Substitutions in a nanobody against a bacterial NAD dependent epimerase/dehydratase family protein

Target sequence: MSVRLAAIWGPLGRPDSPFVALPRLVHGAARGTVPDRPAYAEDGIDLCHVEDCARGIALVQTAERLAHRTYNVGGGRVVRDAEVADAIRAARPDAALPLLAGRTPGAPDADAHLDLGRITADTGYRPVHDIRPRIAAYLDWLDGHPR

Starting nanobody, numbered sequentially along the chain: QVQLVESGGGPVEAGGSLRLSCAASGRTDDILIMAWFRQAPGKEREFLSVLRWDDGSTSIADSVKGRFTMSRDPAKITVYLQMNGLKPEDTAVYYCAASNIEIMDGSGLGLTLSDWGQGTQVTVSS

Predicted complex (target, then binder):
Amino acid sequence: MSVRLAAIWGPLGRPDSPFVALPRLVHGAARGTVPDRPAYAEDGIDLCHVEDCARGIALVQTAERLAHRTYNVGGGRVVRDAEVADAIRAARPDAALPLLAGRTPGAPDADAHLDLGRITADTGYRPVHDIRPRIAAYLDWLDGHPR
Amino acid sequence: QVQLVESGGGPVEAGGSLRLSCAASGRTDDILIMAWFRQAPGKEREFLSVLRWDDGSTSIADSVKGRFTMSRDPAKITVYLQMNGLKPEDTAVYYCAASNIEIMDGSGLGLTLSDWGQGTQVTVSS
């Protein structure tokens, strides 16, 4: 049994992630600082909140009948860094969110997300955590646990 | 479970080359990725390279980019690490690992690698 996961995120992830902009933007907003690495408004990735990832894995691991040997667990769409910034600003209106226009020069197109057809059909898995409420919770958590 | 057996290590002079092999057996149908790591005495295990099984594409750590190359033989369910321009700093035990879990941003390699080989010693003399 094999599982492909989209990009995992949550409050215990690395603040300075080299892979995704979300933690850099969230931690920058919580600290009142500008991250060293720039983020581009139109860059995007399939983001899967850690709680959705864990639940999807558990559903595959405990399923009595699976029609396939490989399943995807993901967030079901591409989330743009501009959407992340909007979610942060909704929770922290005065946050400095330094996004560059466009996409990272030379970056691959980030329009793809993992297909969830198999895991939904066989387990009923669907992502349930929207970025706006989960980013608000992340920021609230950091207020009590500065990193 | 997947069993992994590394081979091809040994002594080599600085500037030389070695090709390591890692043969997989057991429940190999579930392998999504295979990877190479190394561990020098007194140091943490260091990621070197990862290969996606379905298309053979690879990623190489910056520290060895240009010198090390990863490849596979799908018929033998085997991956290779070609090591060129070896330096004394490359002296380490080299480990093969496999996983049935893949994270599509590369960030979780250490967390997802559940099957490890016994390792093969590479010793580079000056």

Every structure and binding outcome here is computed, and nothing has been measured.

Carrying D30K and I101W, the binder is predicted to bind more weakly than the starting design, our baseline. In CDR1, D30 makes a salt bridge with target R69 and hydrogen bonds to M1 and S2, while CDR3's I101 rests against target L5. Lysine brings a positive charge toward R69 and tryptophan adds considerable bulk. Either could hurt, but the mutant has no reliable pose to check.

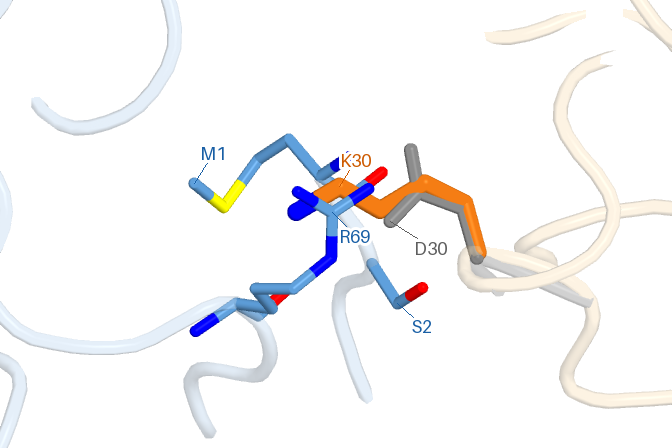
D30K overlaid on the baseline pose near target M1, S2 and R69, with the old side chain gray, the new one orange and target residues blue. In every panel, a dashed line is a polar contact in that particular model; the description keeps to bonds found in a majority of the models.

With D30S and S107P, the complex is expected to form less readily. Serine at 30 cannot keep the salt bridge to target R69. S107, in CDR3, lies against target F19, and proline there would stiffen the loop and remove a backbone NH. The mutant's placement is uncertain, so both explanations are inferences.

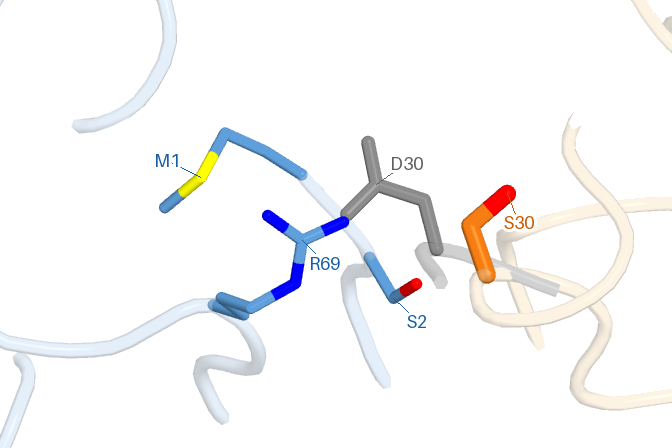
D30S beside target M1, S2 and R69.

For D105N, S107P and G108F together, the prediction is unfavorable. Binder D105 and S107 both touch target F19, D105 also touches A7, and G108 has no steady partner. This CDR3 stretch loses a charge and a flexible glycine while gaining a proline, which may reshape it. No clear pose emerges to separate the effects.

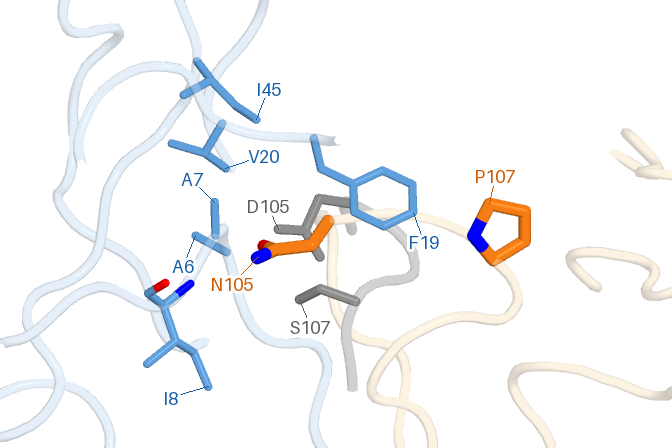
D105N and S107P with nearby target residues, including A7, I8 and F19.

I103Y probably impairs binding, going by the model. Binder I103 packs against target L5, within a CDR3 segment whose backbone pairs with the target's first strand. Isoleucine is branched at its beta carbon and suits an extended backbone. The larger tyrosine may fit poorly here, though its position cannot be established.

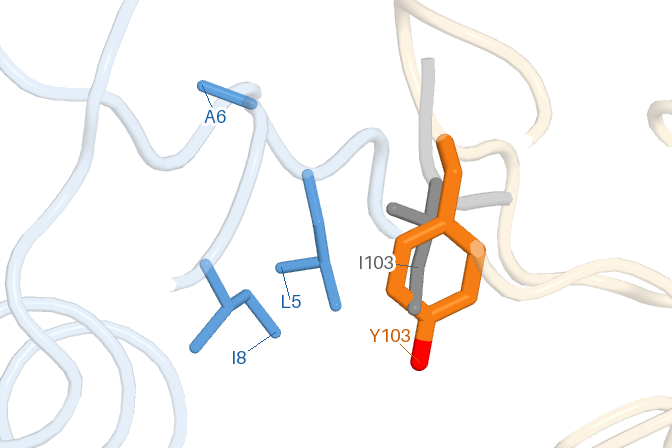
I103Y next to target L5, A6 and I8.

The mutant carrying L32D and D105R has a much weaker predicted interaction than the baseline, with no dependable pose. CDR1's L32 lies over target S2 and R4, and aspartate gives up that nonpolar surface. D105R puts a long, positive side chain where a short, negative one meets target A7 and F19. Either change could be responsible.

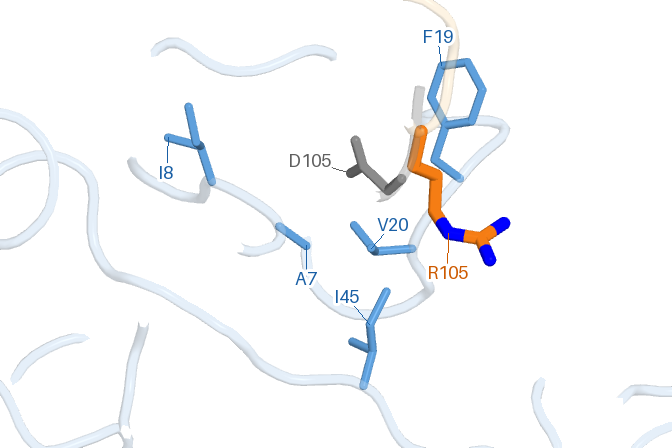
D105R overlaid on the baseline pose near target A7, I8 and F19.

After D30E, L32F and I103P, the modelled complex forms far less readily and has no well-defined arrangement. Glutamate keeps the charge facing target R69 but lengthens the reach, and phenylalanine adds bulk over target S2 and R4. Proline at 103 could distort the backbone pairing that its neighbors make with target V3 and L5.

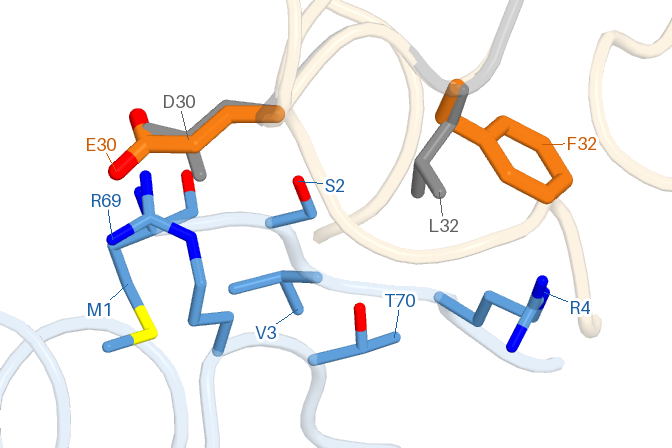
D30E and L32F overlaid on the baseline pose near target M1, S2, R4 and R69.

S107V on its own is computed to be unfavorable. Valine might seem a natural partner for target F19, which the binder's serine touches, yet the mutant cannot be placed with confidence. The old contact does not explain this, though the loop may need a small or polar residue here.

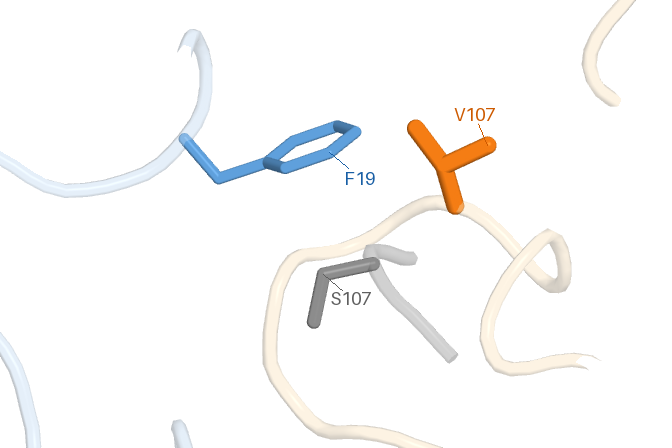
S107V overlaid on the baseline pose beside target F19.

D30L, I31T and I103F together likely impair binding in the model. Leucine at 30 offers neither a charge for target R69 nor a side-chain hydrogen bond for the M1 backbone. Binder I31 only grazes target S2, and phenylalanine at 103 again tries a ring near target L5. With the pose unresolved, I can't divide the blame.

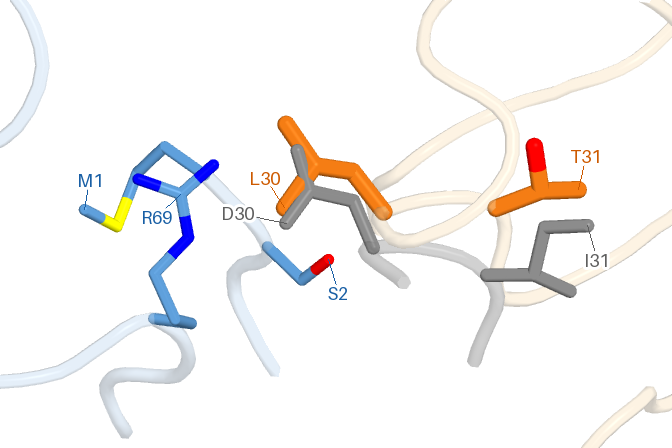
D30L and I31T near target M1, S2 and R69.

Carrying D54I, G106E and S107N, the binder makes a weaker predicted interaction than the baseline. Isoleucine removes the salt bridge from CDR2's D54 to target R4. The other substitutions enlarge CDR3 residues beside target F19, where G106 makes only faint contact. Lost charge pairing and crowding are both plausible, but there is no trustworthy pose.

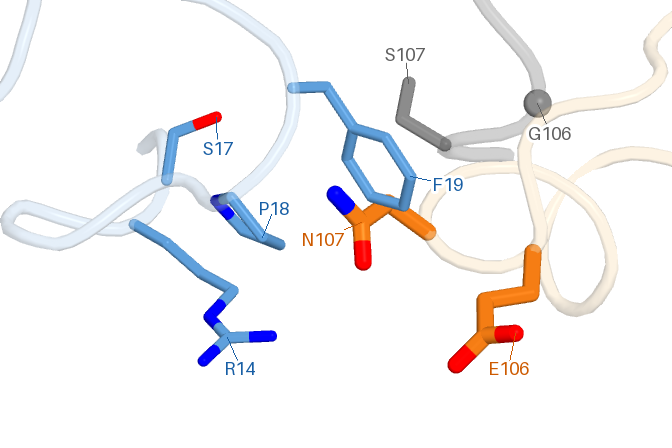
G106E and S107N overlaid on the baseline pose near target R14, P18 and F19.

With I31Y, L32G and M104K, the complex is predicted to form much less readily, and its geometry is uncertain. Tyrosine enlarges a marginal contact with target S2, while glycine removes the side chain covering S2 and R4. Binder M104 pairs its backbone with target L5 and packs against L114. Lysine could keep that pairing, but would bring a charge to a nonpolar contact.

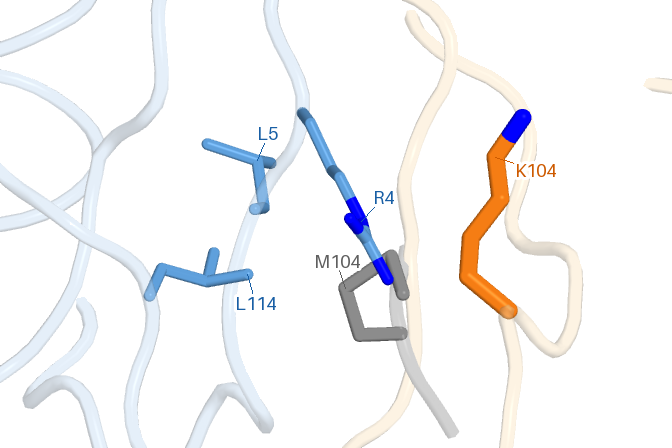
M104K with target R4, L5 and L114.

The computed verdict on D30S, N100K and I103R is strongly unfavorable. Binder D30 and N100 both hydrogen bond to the target M1 backbone, and N100 also pairs with V3. The mutant drops an acid and adds positive charges near a strand carrying target R4, one of them in place of the isoleucine against L5. Repulsion and lost packing are reasonable guesses, as no convincing pose results.

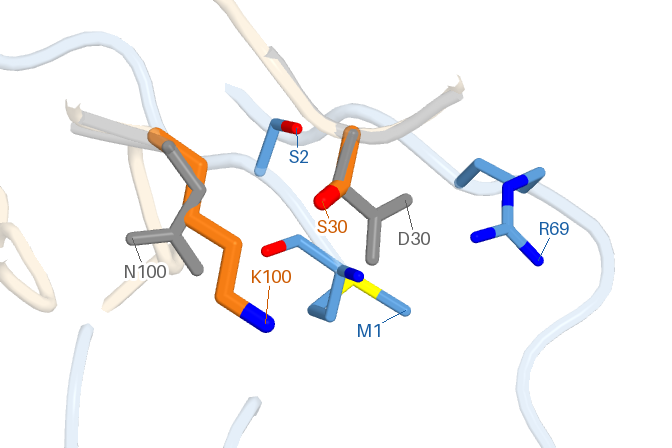
D30S and N100K overlaid on the baseline pose near target M1, S2 and R69.

L32P probably weakens binding, according to the prediction. Proline cannot match leucine's reach over target S2 and R4, and it constrains the CDR1 backbone. The mutant's pose is unsettled, but this lone substitution shows that binder position 32 is sensitive.

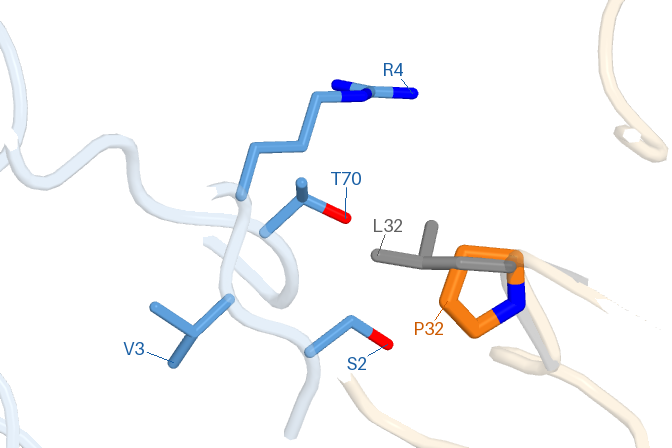
L32P overlaid on the baseline pose near target S2, V3 and R4.

Carrying G108Y, the binder is predicted to interact far more strongly than the baseline. The glycine had no steady contact, whereas tyrosine packs against target I8, W9, G13 and helix residue V50, and hydrogen bonds to the G10 backbone. A ring with a polar tip seems well suited to this mix of nonpolar surface and exposed backbone. The earlier G108F came with other substitutions, so it doesn't establish that the hydroxyl is essential.

The pose also shifts. Binder I101 gains packing on target V3 and I57, and R52 no longer sits close to the like-charged target R4, although binder E102 and M104 lose their backbone pairing with L5. This mutant becomes the baseline.

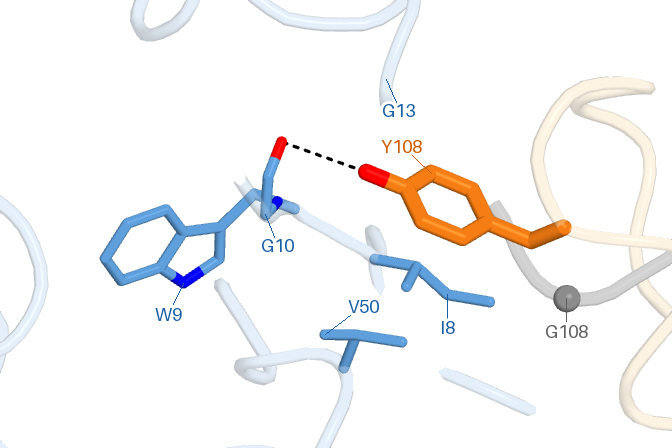
G108Y among target I8, W9, G10, G13 and V50, with the old binder overlaid on the new pose.

Once E102S and L111N are added in CDR3, the modelled complex forms more readily. Serine gives up the salt bridge to target R4, keeps the backbone pairing with V3 and adds a hydrogen bond to the L5 backbone, which a short hydroxyl side chain seems to suit. L111 only brushed target I8 and the helix around V50, and asparagine has no lasting contact.

Elsewhere, binder L32 and D54 engage target R4, and S59 hydrogen bonds to R14. Binder I103, D105 and Y108 lose packing on target I8, F19 and W9, respectively. Neither substitution can take sole credit, and both join the baseline.

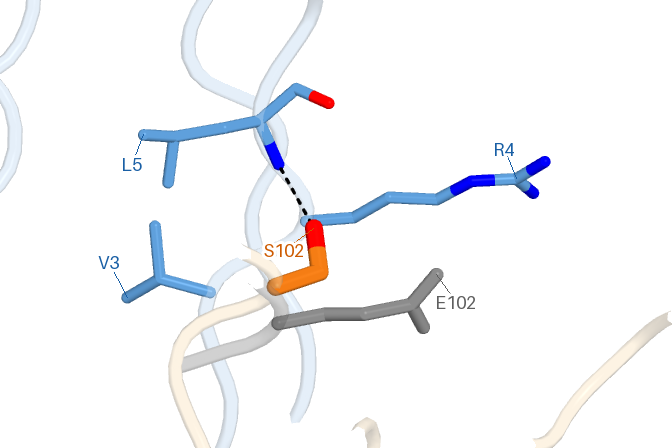
E102S alongside target V3, R4 and L5.

D30E, L32I and Y108L together are very unfavorable in the prediction, leaving no credible pose. Baseline Y108 packs on target I8, L12, G13 and V50 and hydrogen bonds to the G10 and G13 backbone. Leucine has neither its ring nor its hydroxyl, making it a natural suspect. However, the CDR1 changes could also disturb contacts with target M1 and S2 through R4.

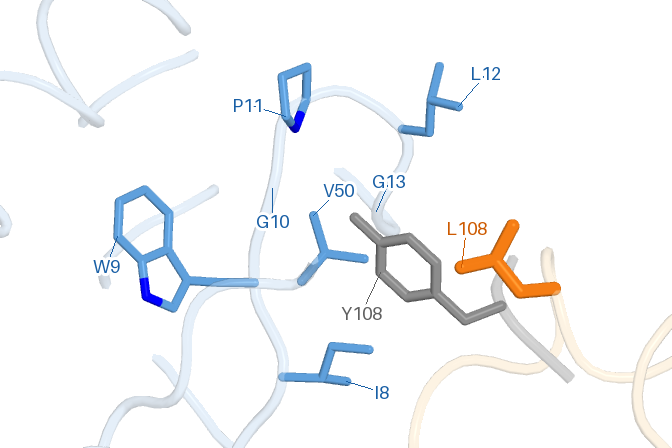
Y108L overlaid on the baseline pose near target I8, G10, L12, G13 and V50.

L32T with T58A probably impairs binding severely, as modelled. Leucine covered target S2, V3 and R4, while the shorter threonine just skims S2 and V3. In CDR2, alanine loses T58's faint contact with target F19. Binder I60 also loses its backbone hydrogen bond to target R14, and like charges approach: binder R52 with target R4, and binder D62 with target D16. Lost leucine packing may contribute, but it isn't isolated.

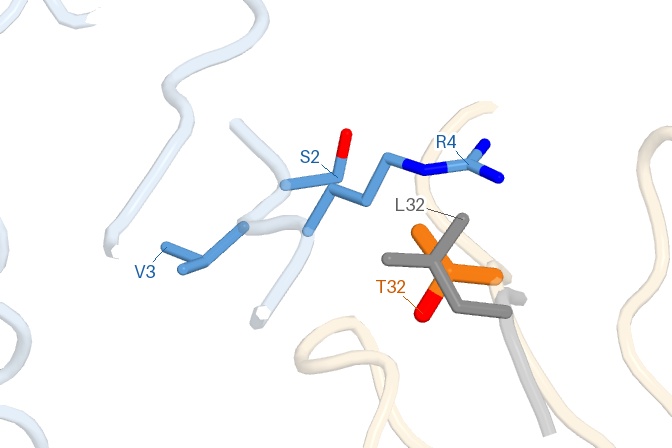
L32T beside target S2, V3 and R4.

Carrying D30N, S57T and T58I, the binder has a stronger predicted interaction than the baseline. By this stage D30 contacts target M1 but no longer bridges to R69. Asparagine keeps the M1 packing and backbone hydrogen bond and adds a hydrogen bond to R69, while binder D29 forms a salt bridge with that arginine. The amide thus appears sufficient when a neighbor supplies the charge. In CDR2, position 57 still packs on target F19 and 58 still grazes it, so the contacts reveal little about their share. All three substitutions are carried forward.

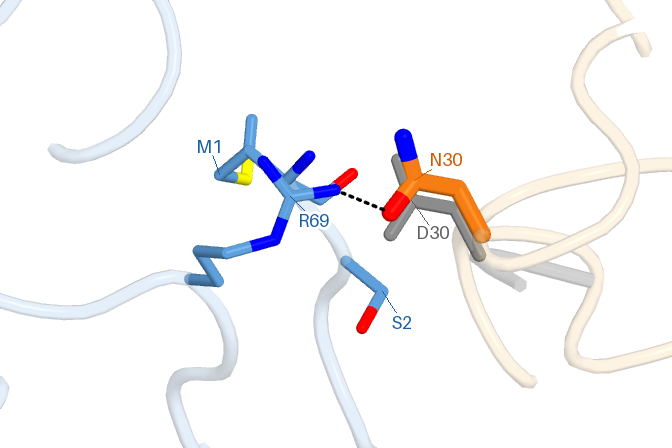
D30N with target M1, S2 and R69.

With L32M and S102T, the complex is expected to form far less readily. Methionine at 32 keeps contact with target S2 but loses V3 and R4, while threonine at 102 preserves serine's hydrogen bonds to target V3 and L5. That points toward lost leucine packing, although a cost from threonine's extra methyl group can't be excluded.

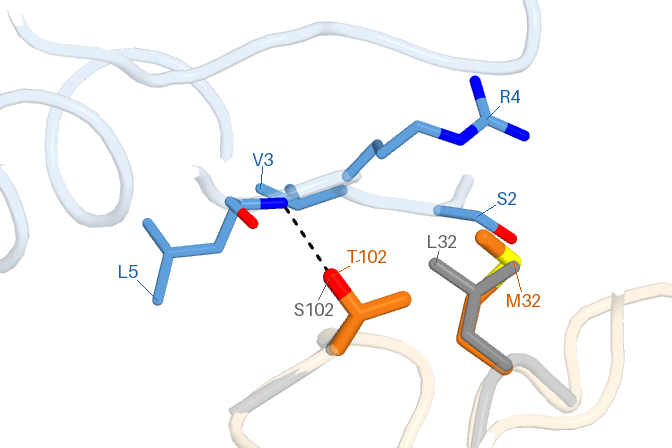
L32M and S102T along target S2, V3, R4 and L5.

The best design therefore combines D30N, S57T, T58I, E102S, G108Y and L111N. It has a confidently modelled interface and far better predicted binding than the start.

Final sequence: QVQLVESGGGPVEAGGSLRLSCAASGRTDNILIMAWFRQAPGKEREFLSVLRWDDGTISIADSVKGRFTMSRDPAKITVYLQMNGLKPEDTAVYYCAASNISIMDGSYLGNTLSDWGQGTQVTVSS

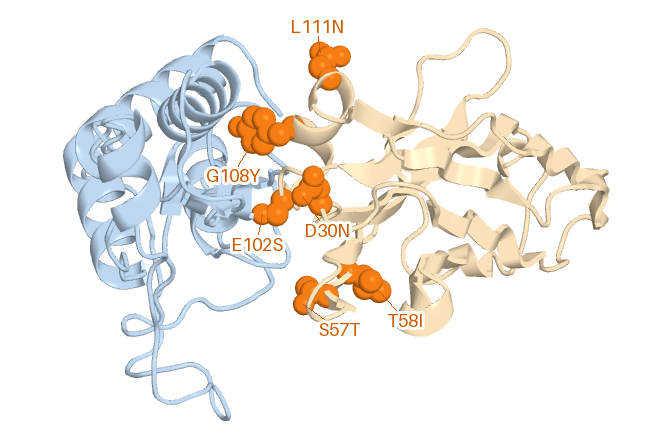
The final complex, with the target pale blue, the binder pale orange and side chains that differ from the start as orange spheres.

For this target, the predictions favor a CDR3 that runs along the first strand and places a tyrosine at 108, packing on target I8, L12, G13 and V50 and hydrogen bonding to the loop backbone. That is the only gain traced to a single substitution. Along the strand, they favor N100 and S102 for hydrogen bonds to the target backbone at M1, V3 and L5, with isoleucines at 101 and 103 for nonpolar packing. Leucine at 32 covers target S2 through R4, and every mutant replacing it fares worse, though only proline is tested alone.

Around that core, the models favor acidic or polar partners for the target's arginines: binder D29 and N30 for R69, D54 for R4, and S59, D62, D105 and S107 for R14. Binder T57, S59 and M104 pack against target F19. The predictions argue against tyrosine at 103, valine at 107 and proline at 32. Less directly, since those changes came in combinations, they also discourage adding positive charge near the target's first strand or prolines in the contacting part of CDR3.